# Shaping a minibinder against a DinB-like protein

The target is a DinB-like domain-containing protein from Bacillales.

Target sequence: MAPKTNAQRVSEFESFITYIKSLESLDKAVWESPVGDGKWSLKELVCHLMRWDQYFYGEAFAKVKEGQPVTAKHLNFNEFNARAIQYAQTVTVQEAIQQFVHYRSLIVAEMTGISEEDFLRTHKDGDGKTFSYRGHLRGFLPHDKHHKKQIEQYIQSRAVTKS

Starting binder sequence: SKEFERAIDIAEQELQREFEEASQEDPEYFERNLPEIAAEIRARIERMVRERFGDQFSEEEIQEILDLLEDILWFLFLLVQ

All structures and outcomes here are computed predictions, not measurements.

## The binder's tail and third helix

Does Val80Trp, in the binder's tail, leave predicted affinity intact?

Result: Yes, it is about the same. Val80 only grazes target Trp40, and the larger tryptophan finds no lasting partner, so its extra surface appears to go unused. The starting design remains the template, the best design so far, on which the next step builds.

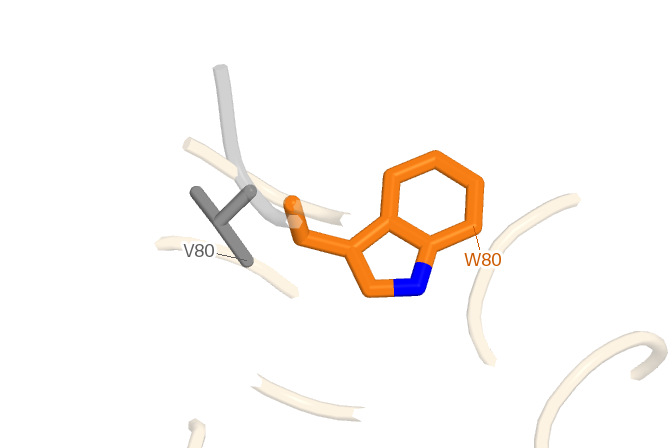
Val80Trp has no target residue near enough to draw; close-ups show the old side chain in gray, the new in orange and target residues in blue. Here and below, any dashes link polar atoms that lie close in one sampled model; the description keeps to bonds found in a majority of the models.

Briefly, what does Phe75Asp, in helix 3, do to predicted binding?

Result: It impairs it severely. Binder Phe75 rests against target Phe56, Gly139 and Phe140, whereas the aspartate variant cannot be placed reliably on the target. A small, charged group is probably a poor match for this oily patch, where it would shed water without finding an opposite charge. Phe75 stays.

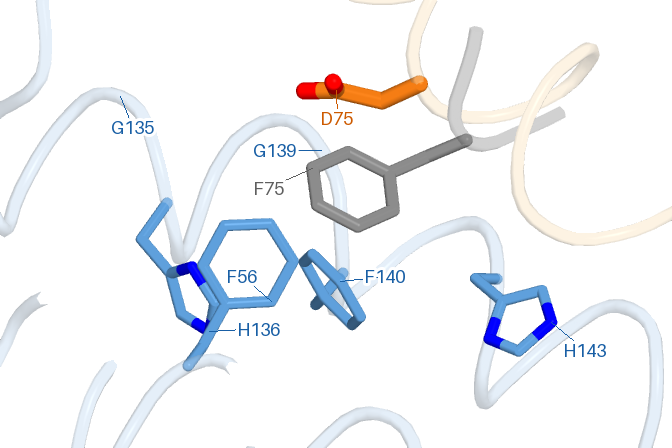
Phe75Asp is shown with target Phe56, Gly139 and Phe140.

## Around target Arg138 and Ser132

Is Ile8Leu, in helix 1, predicted to be better, worse or a tie?

Result: Better. Both side chains lie against target Arg138, whose hydrocarbon stem offers a nonpolar surface. Leucine branches farther from the backbone and generally suits helices better, which may explain the gain. Elsewhere, binder Arg6 gains a hydrogen bond to the target's Met1 backbone, and binder Glu64 a salt bridge with target Arg134. Leu8 enters the template.

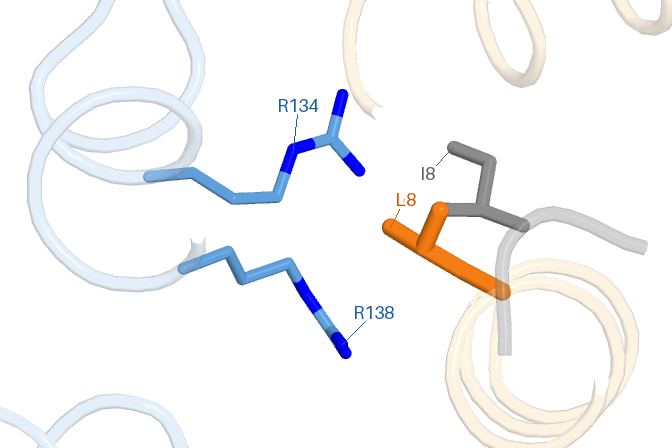
Ile8Leu is shown beside target Arg134 and Arg138.

Does Asp71Gln, in helix 3, undermine the template's predicted binding?

Result: No, it builds on it. Asp71 hydrogen-bonds to target His74. Glutamine instead settles against target Phe131 and Gly135 and bonds to the backbone of target Ser132. Its longer, neutral side chain can donate hydrogen bonds as well as accept them, which seems to outweigh a few contacts lost elsewhere. Gln71 is carried forward.

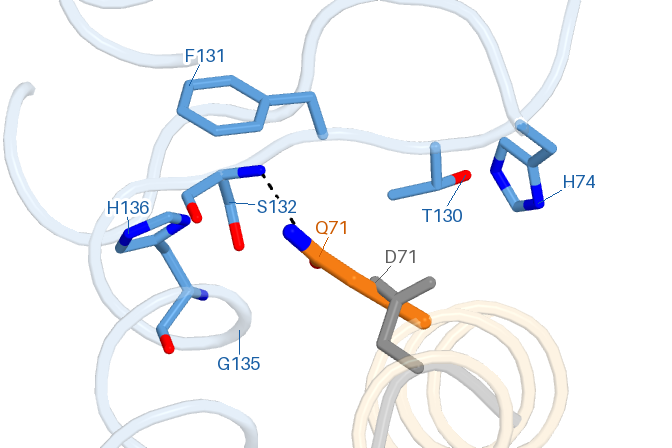
Asp71Gln appears with target His74, Phe131, Ser132 and Gly135.

## Along the target helix from Gly135 to His146

Do Glu12Asp in helix 1 and Leu79Arg in helix 3 leave predicted affinity intact?

Result: It actually increases. Asp12 keeps the salt bridge with target Arg138 on a shorter arm. Arg79, like leucine, lies against target His143 and His146, bonding to the latter through its backbone. Binder Gln71 also adds a hydrogen bond to target Ser132. The contacts change little, and neither replacement can be credited alone. Both join the template.

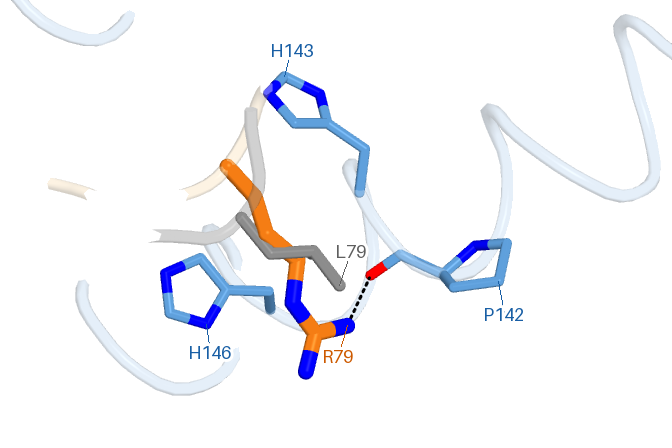
Leu79Arg is shown with target Pro142, His143 and His146.

In short, how do Glu5Arg in helix 1, with Gln71Ile and Arg79Glu in helix 3, affect predicted binding?

Result: They impair it greatly, leaving no dependable bound arrangement. Binder Glu5 pairs with target Arg134 and Arg138, so an arginine there may be repelled. Isoleucine cannot reproduce Gln71's hydrogen bonds, and Glu79 reverses the charge beside the target's histidines. Any of these could contribute, and none is kept.

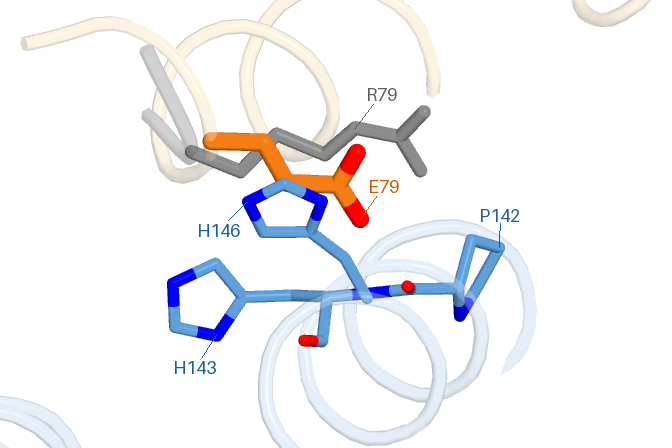
Arg79Glu, laid onto the earlier design's pose, appears with target Pro142, His143 and His146.

Which tag fits the prediction for Ile72Val, in helix 3: better, worse or tie?

Result: Tie. Isoleucine touches target Arg138, and valine touches both Arg138 and Gly139. The smaller branched side chain apparently covers this spot adequately, but with no clear advantage, the template retains Ile72.

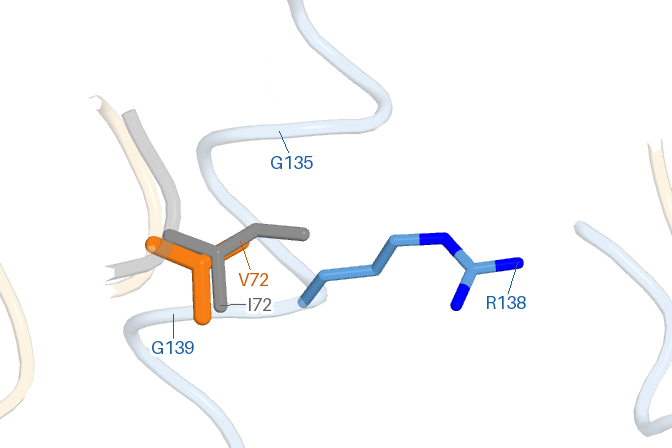
Ile72Val is shown with target Gly135, Arg138 and Gly139.

Do Asp9Glu in helix 1, with Phe75His and Arg79Ser in helix 3, undermine the template's modelled binding?

Result: No, the variant keeps pace. Glu9 holds the salt bridge to target Arg138 but trades the one to target Arg9 for contact with Pro3. His75 meets the same target residues as phenylalanine, suggesting that another ring can fill this space. Ser79 reaches target His143 but no longer His146. Gains and losses could be cancelling, and the template is unchanged.

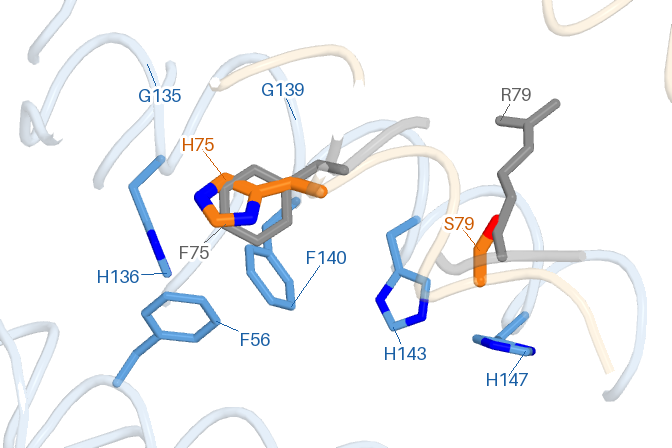
Phe75His and Arg79Ser appear with target Phe56, His136, Phe140 and His143.

## Helix 3 and the target's aromatic residues

Does Gln71Tyr leave the binder's predicted affinity intact?

Result: No, it drops. The ring lies against target His74, Gly135 and His136, but gives up glutamine's contact with target Phe131 and its hydrogen bonds to Ser132. Those well-placed polar contacts seem to be worth more than added bulk. Gln71 stays.

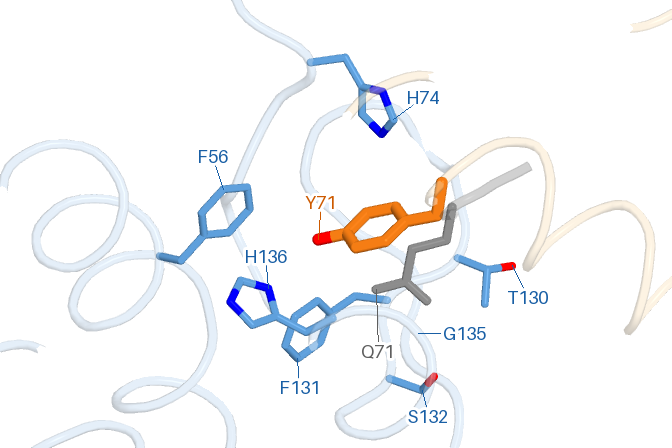
Gln71Tyr is shown with target His74, Ser132, Gly135 and His136.

Briefly, what do Gln71Thr, Ile72Gln and Leu78Gln, all in helix 3, mean for predicted binding?

Result: They impair it sharply. Thr71 only skims target Thr130 and Gly135, losing the bonds to Ser132. Gln72 stays against target Arg138 and adds a bond to its backbone. Gln78 loses target His143 and puts a polar amide against target Trp52 and Phe77, where leucine is probably the better match. The blame cannot be divided, and all are set aside.

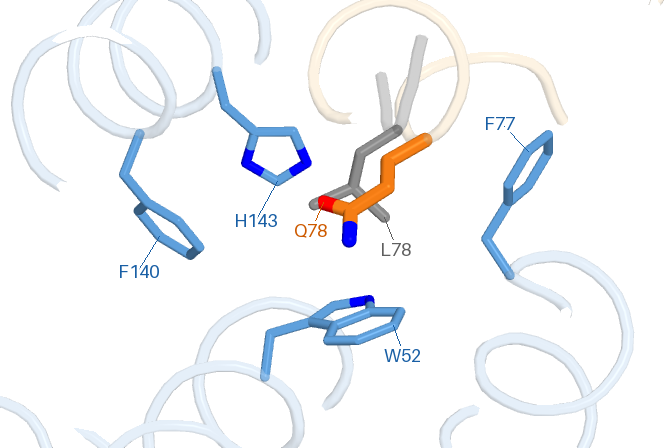
Leu78Gln appears with target Trp52, Phe77, Phe140 and His143.

## Facing target Arg134 and Arg138

Are Phe4Glu and Leu8His together, in helix 1, predicted to be better, worse or a tie?

Result: Worse. Phe4 brushes target Arg134, while Glu4 has no consistent partner. Leu8 spans target Arg134 and Arg138, but His8 reaches only Arg134. Losing nonpolar surface beside the arginine stems is a plausible cause. Neither replacement is kept.

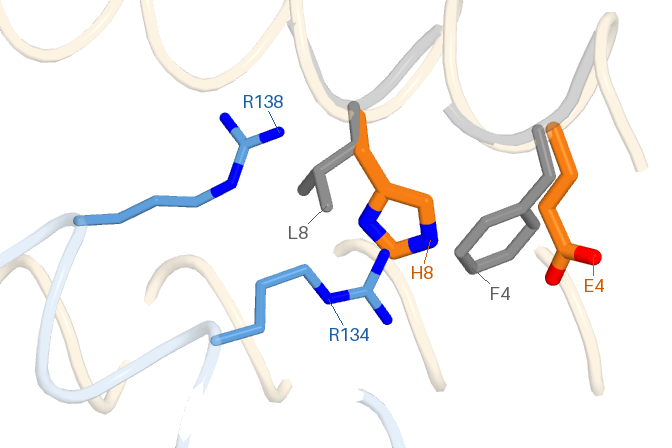
Leu8His and Phe4Glu are shown with target Arg134 and Arg138.

Does Asp12Pro, in helix 1, undermine the template's predicted binding?

Result: Yes, by a wide margin. The salt bridge to target Arg138 disappears, and proline makes no stable contact in its place. Proline also lacks the backbone hydrogen that a helix needs, so distortion may explain why binder Leu8 no longer rests against either target arginine. Asp12 stays.

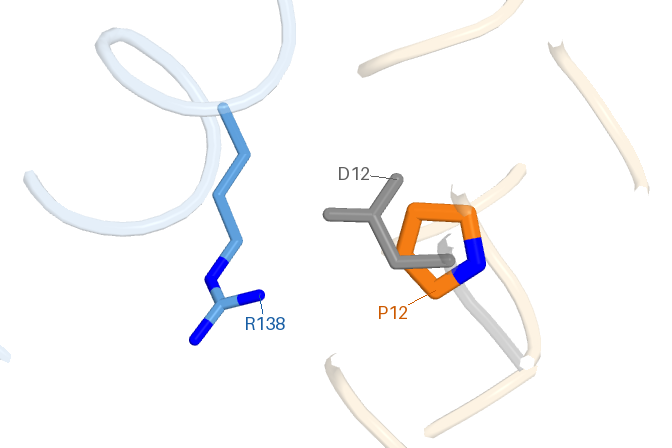
Asp12Pro is shown beside target Arg138.

Does Leu68Tyr, in helix 3, leave computed affinity intact?

Result: No, it falls. Leucine only skirts target Ser132 and Arg134, whereas tyrosine lies along target Arg134, Gly135 and Arg138 and hydrogen-bonds to the last. These added contacts do not explain the decline. Binder Leu8 does lose its contact with target Arg138, so the ring may disturb an existing fit. The template keeps Leu68.

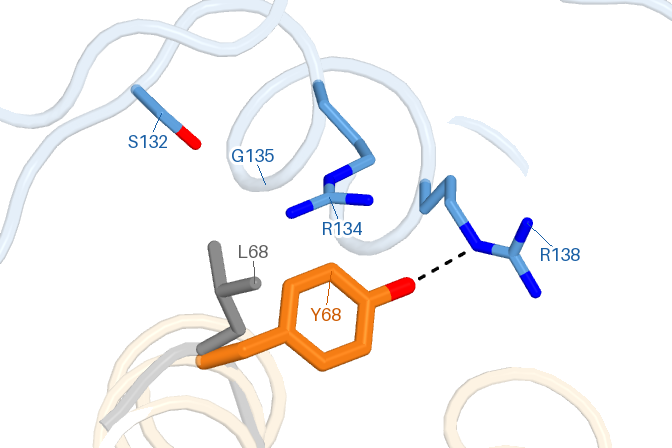
Leu68Tyr appears with target Ser132, Arg134, Gly135 and Arg138.

In short, how does predicted binding respond to Gln16Tyr in helix 1, with Leu68Tyr and Leu76Gln in helix 3?

Result: It suffers. Tyr16 keeps glutamine's contact with target Pro142 and bonds to the target's Arg138 backbone. Tyr68 again covers the target arginines, while Gln76 loses leucine's light touch on Pro142. Binder Glu5 and Leu8 both let go of target Arg138, partly echoing the previous step, and binder Asp9 parts from target Arg9. The template stands.

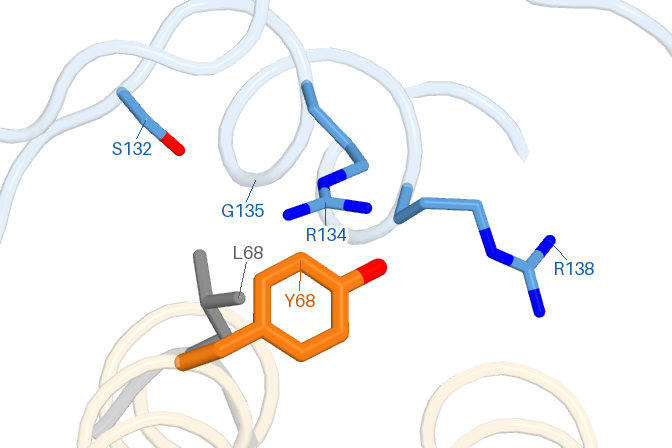
Leu68Tyr in this combination is shown with target Ser132, Arg134, Gly135 and Arg138.

## Toward the end of helix 3

How would you tag the prediction for Gln71Tyr and Arg79Ile in helix 3, plus Gln81Val in the tail: better, worse or tie?

Result: Worse. Ile79 preserves the contacts with target His143 and His146, and Val81 still meets target Trp40. Tyr71 hydrogen-bonds to target His136 but forfeits Ser132. Since Gln71Tyr is also unfavorable alone, it is the likeliest cause, though the others may contribute. None is carried forward.

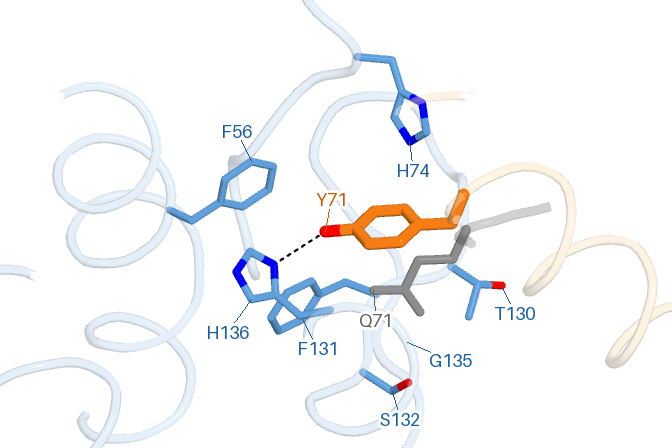
Gln71Tyr in this combination appears with target Phe131, Ser132, Gly135 and His136.

Do Trp74Phe, Phe75Leu and Phe77Gln, in the binder's helix 3, undermine the template's predicted binding?

Result: No, they build on it substantially. Binder Phe74 touches only target His74, giving up tryptophan's hydrogen bond there and its contacts with target Trp52, Phe56 and Phe77. Binder Leu75 retains target Phe56, His136, Gly139 and Phe140, and binder Gln77 still lies against target Phe77.

Elsewhere, helix 2 engages, with binder Glu31 pairing with target Lys39 and binder Leu34 meeting target Phe77. The backbone of binder Leu78 also bonds to target Asn81, although helix 1 loses some salt bridges. Smaller side chains may let the binder seat itself better, but no single replacement can claim the gain. All three enter the template.

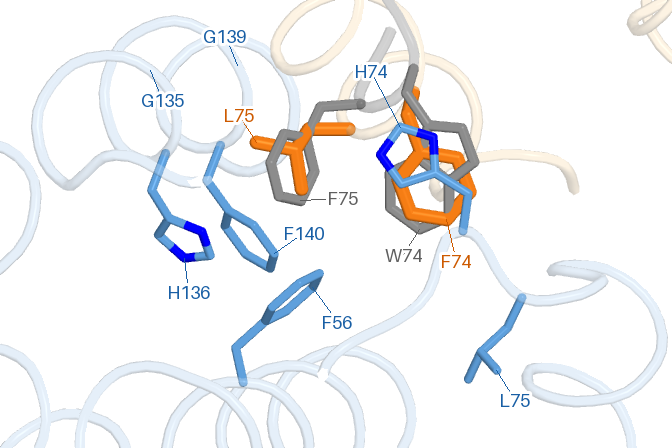
Phe75Leu and Trp74Phe are shown with target Phe56, His74, His136 and Phe140.

Do Asp9Lys in helix 1 and Leu78Tyr in helix 3 leave predicted affinity intact?

Result: No, it drops steeply. Lys9 loses aspartate's salt bridge and brings a like charge near target Arg138, while binder Leu8 and Gln16 also lose contacts. Tyr78 keeps leucine's partners, target Trp52 and Phe77, and adds Phe56 and Phe140. Repulsion, crowding or both may be responsible, and neither replacement is kept.

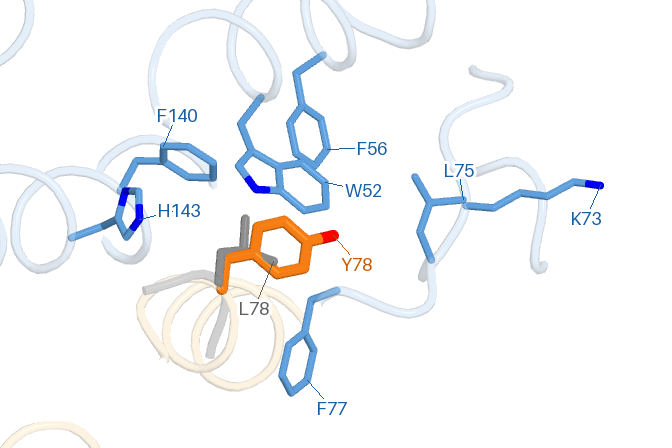
Leu78Tyr appears with target Trp52, Phe56, Phe77 and Phe140.

## The whole interface

The best design of the series carries Ile8Leu, Glu12Asp, Asp71Gln, Trp74Phe, Phe75Leu, Phe77Gln and Leu79Arg. It is predicted to bind far better than the start, with a confidently modelled interface.

Final binder sequence: SKEFERALDIADQELQREFEEASQEDPEYFERNLPEIAAEIRARIERMVRERFGDQFSEEEIQEILDLLEQILFLLQLRVQ

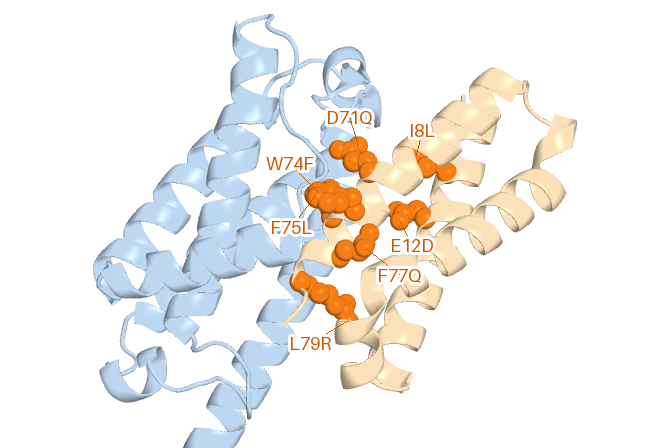
The final complex shows the target in pale blue and the binder in pale orange, with side chains that differ from the start as orange spheres.

Opposite target Arg134 and Arg138, the predictions favor an unbroken helix with acidic side chains at binder positions 5, 9 and 12, and leucine at 8 against the arginine stems. At binder position 71 they favor glutamine, which reaches target Ser132, and at 72 either isoleucine or valine.

Against the target's aromatic patch, they favor moderately sized nonpolar side chains: binder Phe74, Leu75 and Leu78, accompanied by polar Gln77, although the support comes from combined replacements. Binder Arg79 lies along the target's histidines, while binder Glu31 and Leu34 extend the interface to helix 2.

The predictions disfavor aspartate at binder position 75, proline at 12 and tyrosine at 68 or 71. With less certainty, they also argue against positive charges at 5 and 9, and glutamine or tyrosine at 78. Overall, they favor side chains matched to the local charge and space over those that simply touch more of the target.